The target was ribosomal RNA small subunit methyltransferase G from Thiotrichales.

Target sequence: MDIMKDKIRQALSELDILATEVQIDQWLDYLKLLEKWNKVYNMTAIKNIDEMLVKHLFDSLAVAKYIKGDSTVDVGTGGGLPGVVLAILYPQHQFTLVDSVGKKIMFLKNVKKSLSLNNINPLNTRIENLEGNFDNIISRAFSSVDTFYELCKHFLTEHNQMLAMKGRDLEERNLESLPLNIEKYSIKVPFLNAERNLIVIRKKL

Starting minibinder sequence: MSSVTREQLLEASRETLAGIGDNPEFRSLTHRAYLSDDPDAIFLLVQIKDQLNAGASPEYIAAMFELLQDLLQ

Computed backbone of the complex, before any changes:
């Protein structure tokens, strides 16, 4: 029996997520690809697959319930986190995966092909140059929520949301004077003993 | 399609770095990359040539060829 699959099933149960065996296989195959490419291109600072399981897969799944509608842009997606993980969970939801680093996008094109993920669109561009309508604008890549807002606010409407995945949230924000509704959620990640937060930004009416 | 094992790629890398000349496994992958007309495969091939010229370890060269093989599948 695969110990990693059992750990995934336990994490899914803790998160109240229903998934097929095909999706569990796809998540494992994704992490194996990420580990292989990480040997050459430093896709992530996390080197071993057991740590990737918690700090990448479960970390990404833990915010799945906050995704709304049917379209998401993952800004600074890197190795595809959280975007690839969520695209496997929500095969009818469209994910645009944006990174300015060509090597990251080369990897994601390979993931798309290898896992037959028809709902991901890897784009090698700067996010400030991208146009489009997305129900969610999500990122794990920014140390500053202010920077994330400034680069992505052209996507924000009265009907969508920005989602900032954060560890410890000690940041003082300059956004408080703007007509924004900013909510903070404490995120429990299965098997992780570290603080995680999700900052949700919406336009105030 | 014939996949080259990691051990075969490692041996090919050691031979190439030792100056034993054209390794048939690397030559085959190079030919397939150009025939594929895939810009990503060609870009990776250029990086492999750069790393060979810079004297990168056989382990690193083998890992890069393994990725090239993945792109060509």
């Amino acid at each position: 029996m695969d110990i990693m699959k059992d750990k995934i099933r336990q994490a899914l149960s803790e998160l109240d997520i229903l998934a097929t065996e095909v999706q569990i296989d796809q998540w494992l195959d994704y992490l194996k690809l990420l580990e292989k490419w990480n040997k050459v291109y430093n896709m992530t600072a996390i080197k071993n697959i057991d740590e990737m399981l918690v700090k990448h897969l479960f970390d990404s799944l833990a915010v799945a319930k906050y995704i709304k509608g049917d379209s998401t842009v993952d800004v600074g997606t890197g190795g595809g986190l959280p975007g690839v993980v969520l695209a496997i969970l929500y095969p009818q939801h469209q994910f645009t995966l944006v990174d300015s680093v060509g090597k990251k996008i080369m990897f994601l094109k390979n993931v798309k092909k290898s896992l037959s993920l028809n709902n991901i669109n890897p784009l090698n561009t700067r996010i400030e140059n991208l146009e489009g309508n997305f129900d969610n604008i999500i990122s794990r890549a920014f140390s500053s929520v202010d920077t994330f807002y400034e680069l992505c606010k052209h996507f924000l409407t009265e009907h969508n949301q920005m989602l900032a995945m954060k560890g410890r949230d000690l940041e003082e924000r300059n956004l408080e004077s703007l007509p924004l509704n900013i909510e903070k959620y404490s995120i429990k990640v299965p098997f992780l003993n570290a603080e995680r937060n999700l900052i949700v930004i919406r336009k105030k009416l | 399609m014939s996949s080259v094992t990691r051990e075969q790629l490692l041996e090919a890398s050691r031979e190439t770095l030792a100056g034993i000349g054209d390794n048939p496994e690397f030559r085959s992958l190079t030919h397939r990359a150009y025939l594929s007309d895939d810009p990503d495969a060609i870009f990776l091939l250029v990086q492999i040539k750069d790393q060979l010229n810079a004297g990168a370890s056989p382990e690193y060269i083998a890992a890069m060829f393994e990725l090239l093989q993945d792109l060509l599948q």

All structures and binding outcomes described here were predicted by computation, and none was measured.

## Variant 1: F43W

F43, in binder helix 3, only grazed target M106. Its replacement by tryptophan was disfavored by the calculation, and the starting design remained the incumbent. The variant could not be placed reliably on the target, so no contacts were available to explain the result.

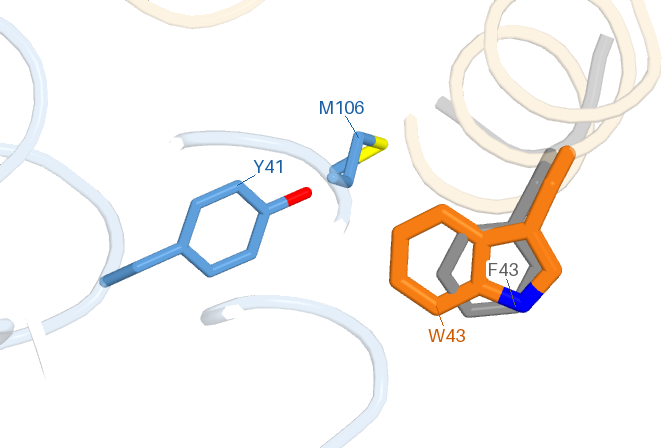
F43W near target Y41 and M106, with the old side chain in gray, the new one in orange and target residues in blue. Only one of the repeated predictions is pictured each time, with dashes for its possible hydrogen bonds; a bond that most other predictions lack is treated as absent in the text.

## Variant 2: Q73R

The binder's C-terminal loop residue, Q73, hydrogen-bonded through its backbone to target K113. With arginine there, the design ranked about the same, and the edit was not kept. R73 made the same bond, as might be expected of a contact that does not use the side chain.

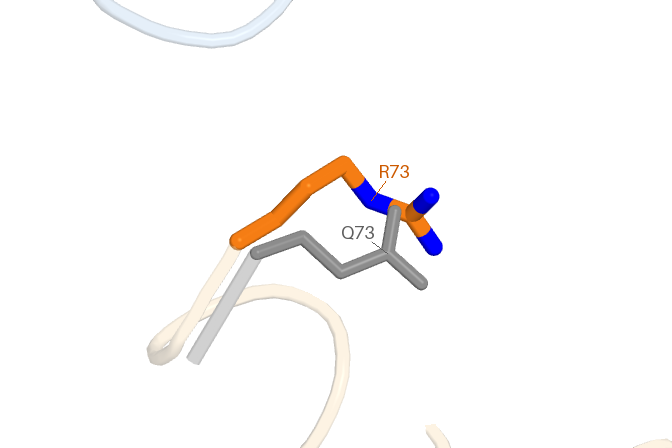
Q73R, with no target residue near enough to be drawn.

## Variant 3: L44Q

L44, in binder helix 3, made marginal contact with target Y41. The glutamine variant was predicted to bind better and became the incumbent. Q44 both packed against Y41 and hydrogen-bonded to it, suggesting that an amide suited this partly polar aromatic residue. Elsewhere, binder Q47 lost its contacts with Y41, binder D70 gained a hydrogen bond to target W37, and binder R6 no longer lay near the like charge of target K39. These shifts may also have mattered.

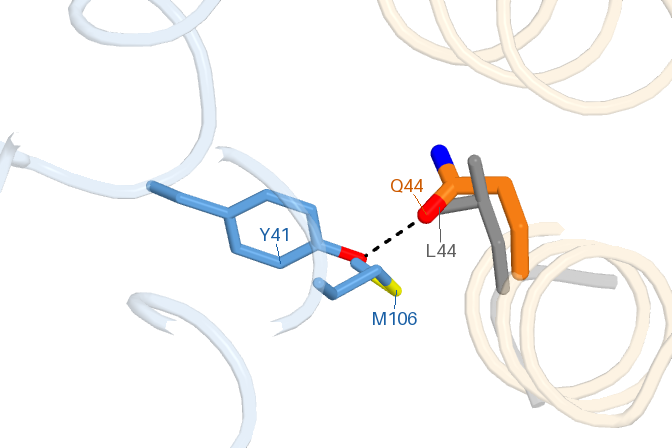
L44Q beside target Y41 and M106.

## Variant 4: L67V

In binder helix 4, L67 rested against target K36, W37, V40 and Y41. Valine ranked worse than the incumbent and was dropped. No dependable binding geometry emerged; the shorter side chain probably reached too little of this largely hydrophobic patch.

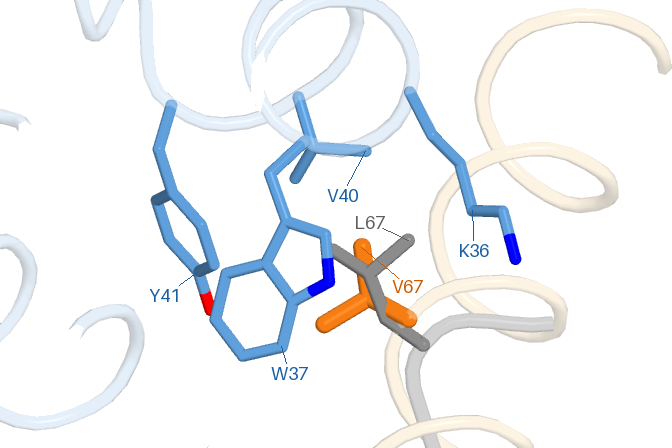
L67V facing target K36, W37, V40 and Y41.

## Variant 5: L67I

The same leucine, contacting target K36, W37, V40 and Y41, was changed to isoleucine. This edit was expected to enhance affinity and was carried forward. I67 kept W37, V40 and Y41 but no longer touched K36. Isoleucine branches like valine while retaining the volume of leucine, so both size and shape appeared to count.

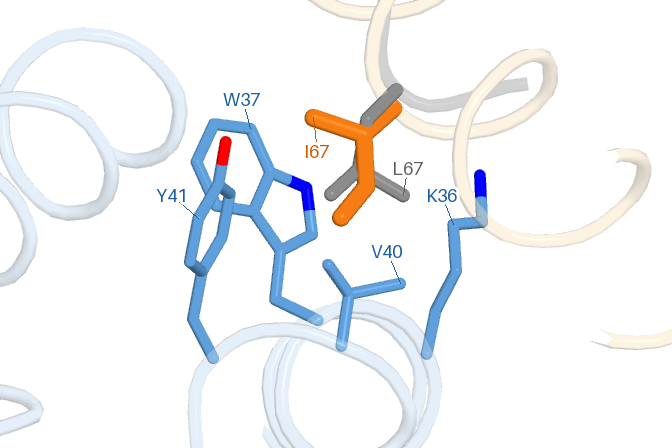
L67I facing target K36, W37, V40 and Y41.

## Variant 6: D70R

D70, in binder helix 4, packed against target K36 and formed a salt bridge with it. It also hydrogen-bonded to target W37 and, through its own backbone, to target N110. The calculation strongly disfavored arginine, and the incumbent stood. The modelled complex was uncertain, but placing a positive charge beside K36 plausibly turned attraction into repulsion.

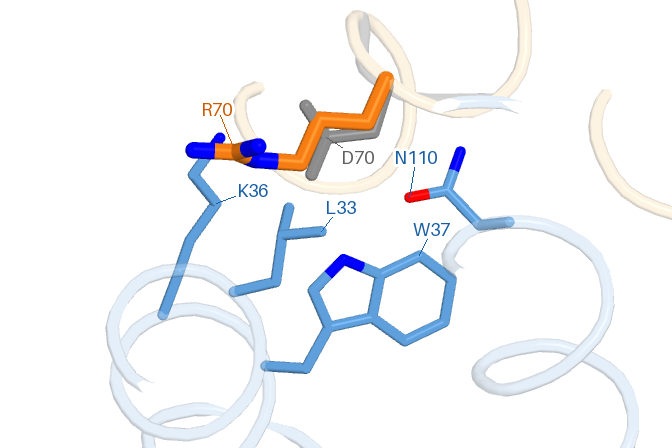
D70R overlaid on the incumbent's pose, with target L33, K36, W37 and N110.

## Variant 7: F43W/Q69K

F43, in binder helix 3, now lightly brushed target Y41 and M106, while Q69, in helix 4, had no persistent target contact. The combined variant ranked better, and both edits were kept. W43 packed against target Y41, K103 and M106, whereas K69 found no regular partner. The larger ring may have covered more surface, but F43W alone had been disfavored in the starting design. The difference could have come from Q69K or from the new L44Q/L67I background, so neither edit could be credited separately.

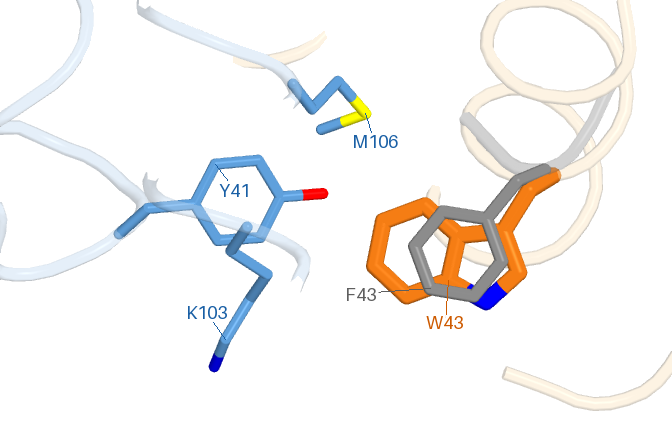
The F43W edit among target Y41, K103 and M106.

## Variant 8: D40N

In the incumbent, D40 of helix 3 lay against target M106 and formed a salt bridge with target K109. The asparagine variant was predicted to bind worse and was set aside. N40 preserved the packing but not the salt bridge. Because the two side chains are similar in size, the lost charge was the likely cause.

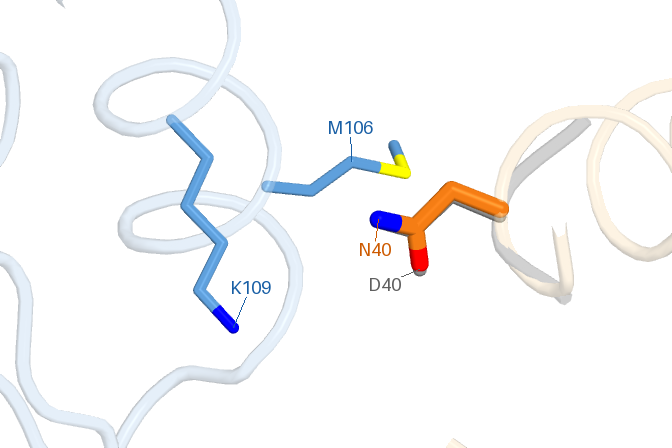
D40N next to target M106 and K109.

## Variant 9: I67P

Binder I67 packed from helix 4 onto target W37, V40 and Y41. Proline ranked far worse and was not adopted. The prediction gave no trustworthy placement. Proline lacks the backbone amide hydrogen needed within a helix, so it probably distorted helix 4 as well as reducing hydrophobic contact.

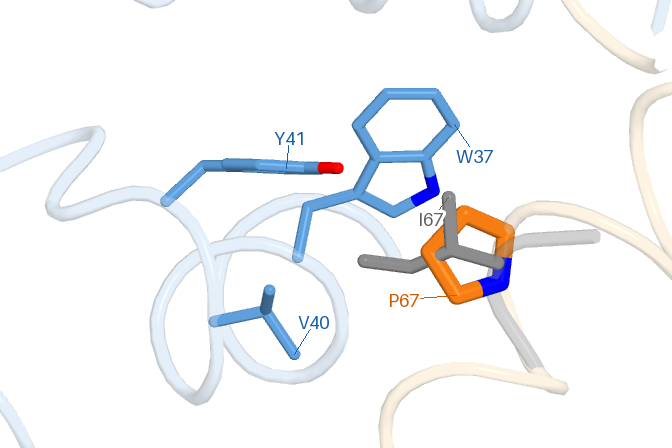
I67P superimposed on the incumbent's pose, with target W37, V40 and Y41.

## Variant 10: D40W/D70E

Two binder aspartates were edited together: D40, which contacted target M106 and K109, and D70, which contacted target K36, W37 and N110. The pair was expected to reduce affinity greatly, leaving the incumbent in place. New contacts could not be assigned with confidence. Tryptophan could not form the K109 salt bridge, and glutamate, though still acidic, may have been too long for its site. Their individual effects were not resolved.

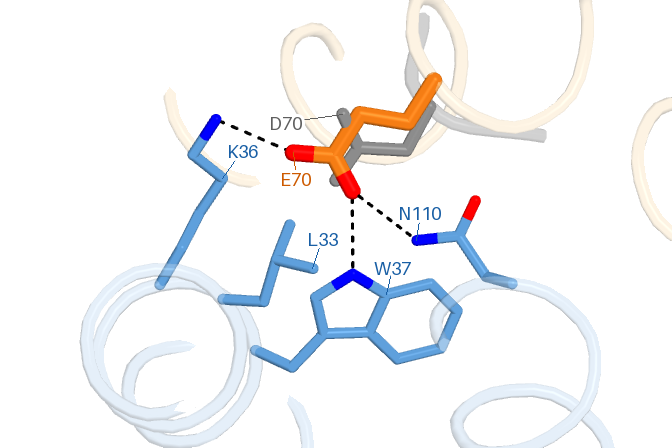
The D70E edit among target L33, K36, W37 and N110.

## Variant 11: S2K

S2, in the binder's N-terminal loop, had no consistent contact with the target. Lysine was favored by the calculation and entered the incumbent. K2 had no such contact either, which left the gain unexplained.

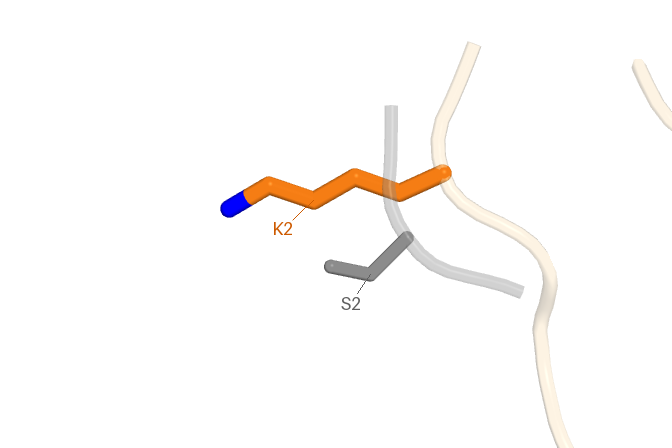
S2K, with no target residue close enough to show.

## Variant 12: D70F

Phenylalanine replaced binder D70, the helix 4 residue that paired with target K36 and hydrogen-bonded to target W37 and N110. Predicted binding was far worse, and the edit was discarded. No reliable complex was obtained. A bulky nonpolar ring can supply neither the salt bridge nor the side-chain hydrogen bond, which probably accounted for the decline.

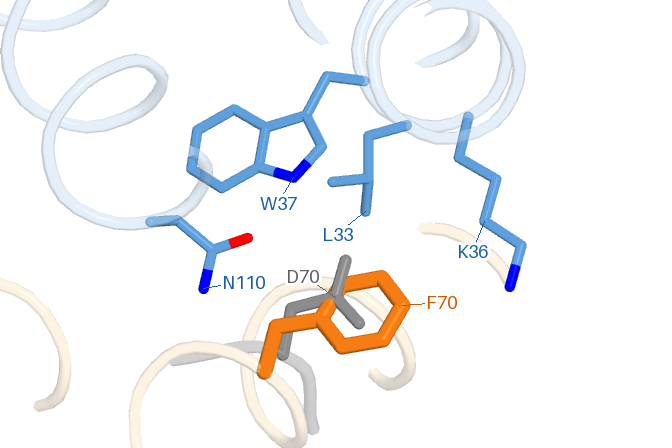
D70F near target L33, K36, W37 and N110.

## Variant 13: I67L

Binder I67, seated on target W37, V40 and Y41, was returned to leucine. The reversion ranked worse, so isoleucine stayed. L67 touched those residues and target K36, while binder D70 lost its packing against K36. Binder E66 gained a salt bridge to K36, and binder M1 gained contact with target M106. The added contacts thus brought no net benefit, perhaps because leucine disturbed the fit of neighboring D70.

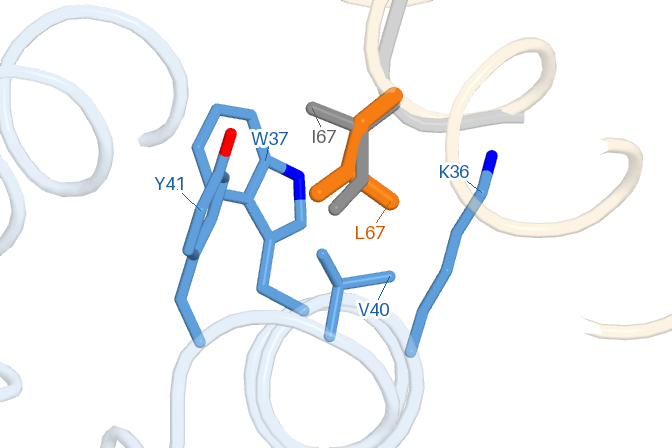
I67L against target K36, W37, V40 and Y41.

## Variant 14: D70Q

Binder D70, with its salt bridge to target K36 and hydrogen bonds to target W37 and N110, was changed to glutamine. The variant was heavily disfavored by the calculation and was not retained. Q70 hydrogen-bonded to W37 and N110 but lost both the packing and the salt bridge with K36. Hydrogen bonding alone therefore seemed insufficient without a well-placed negative charge.

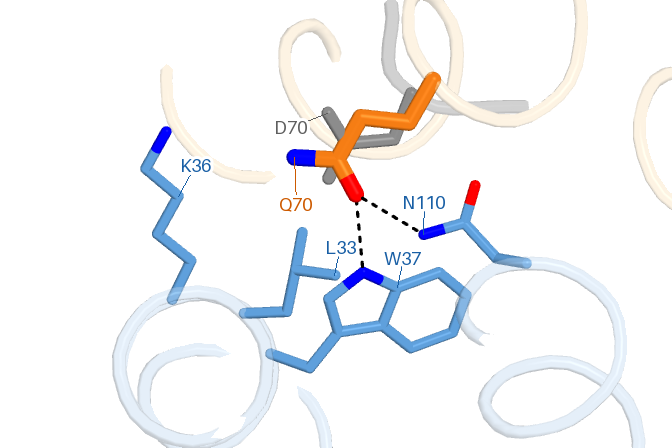
D70Q beside target L33, K36, W37 and N110.

## Variant 15: I42R

I42 lay in binder helix 3 without any lasting target contact. The arginine variant was predicted to bind better and took over as the incumbent. R42 likewise did not engage the target. An effect on the binder's own surface or fold was possible, but the interface offered no explanation.

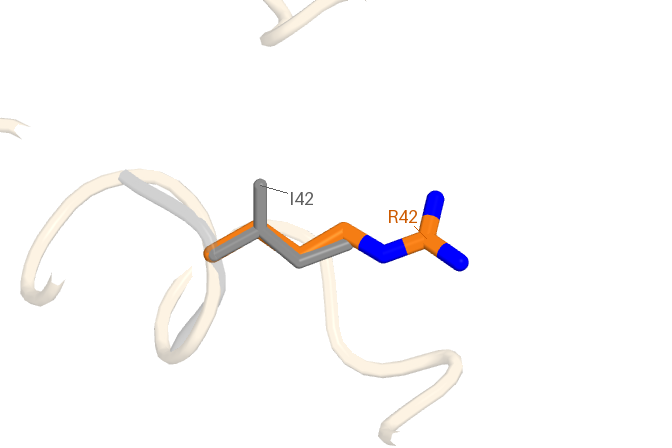
I42R, with no target residue within drawing distance.

## Variant 16: I48V

I48, also in binder helix 3, lacked a regular partner on the target. Valine left the ranking essentially unchanged, and isoleucine was retained. V48 also stayed out of steady contact, consistent with a conservative edit that had little bearing on the interface.

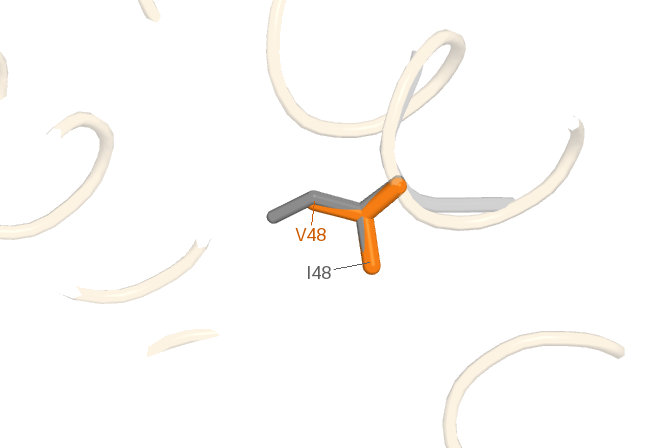
I48V, with no target residue near enough to appear.

## Variant 17: D40R

Arginine replaced binder D40, which packed from helix 3 against target M106 and paired with target K109. The design ranked far worse, and the incumbent was kept. Its position on the target was poorly defined. Repulsion from K109 would fit the larger penalty for reversing this charge than for neutralizing it with asparagine, although added bulk may have contributed.

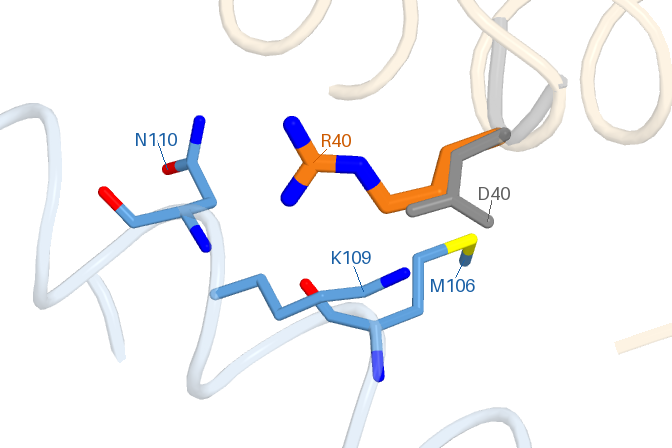
D40R laid over the incumbent's pose, with target M106, K109 and N110.

## Variant 18: I67Y

Binder I67, in contact with target W37, V40 and Y41, was exchanged for tyrosine. The edit was expected to reduce affinity sharply and was rejected. The model settled on no convincing arrangement. The aromatic ring was probably too large for a site that suited isoleucine better than even leucine or valine.

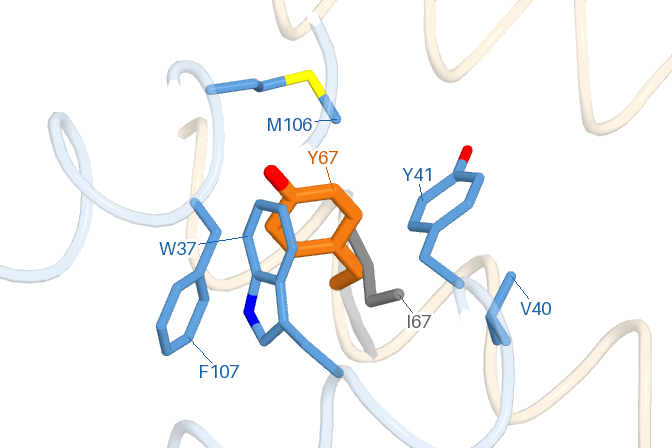
I67Y overlaid on the incumbent's pose, with target W37, V40, Y41, M106 and F107.

## Final design and target preferences

Variant 15 was the best design overall. It carried S2K/I42R/F43W/L44Q/L67I/Q69K, ranked far better than the start and had a confidently predicted interface.

Final sequence: MKSVTREQLLEASRETLAGIGDNPEFRSLTHRAYLSDDPDARWQLVQIKDQLNAGASPEYIAAMFEILKDLLQ

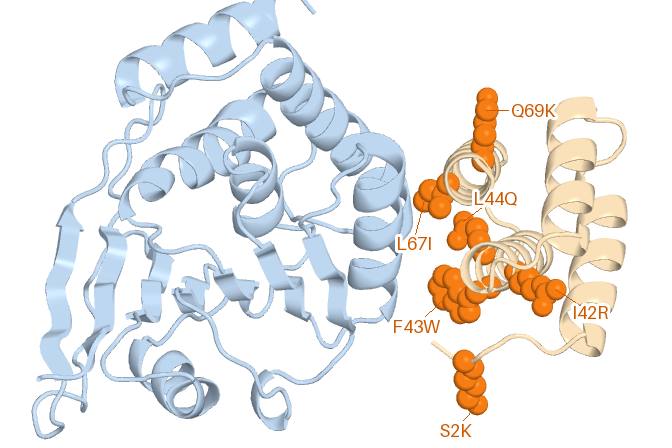
The final complex, with the target in pale blue, the binder in pale orange and side chains that differ from the start as orange spheres.

The predictions favored a binder whose helices 3 and 4 covered target W37, V40, Y41 and M106. Isoleucine was the best residue tried at binder position 67, and glutamine at 44 provided both packing and a hydrogen bond to target Y41. Binder W43 spanned target Y41 and M106, although it was favored only alongside other edits. Binder Y60 and M64 lay on target V40, and binder L71 on target W37 and M106, but these positions were not varied.

Around this patch, the calculation preferred aspartates opposite the target's lysines: binder D70 against K36 and binder D40 against K109. Neutralizing either was disfavored, especially D70. Positive residues were accepted at binder positions 2, 42 and 69, away from steady target contact, for reasons the contacts did not reveal. The predictions argued against charge reversal or bulky residues at binder positions 40 and 70, and against a shorter, aromatic or helix-breaking residue at 67.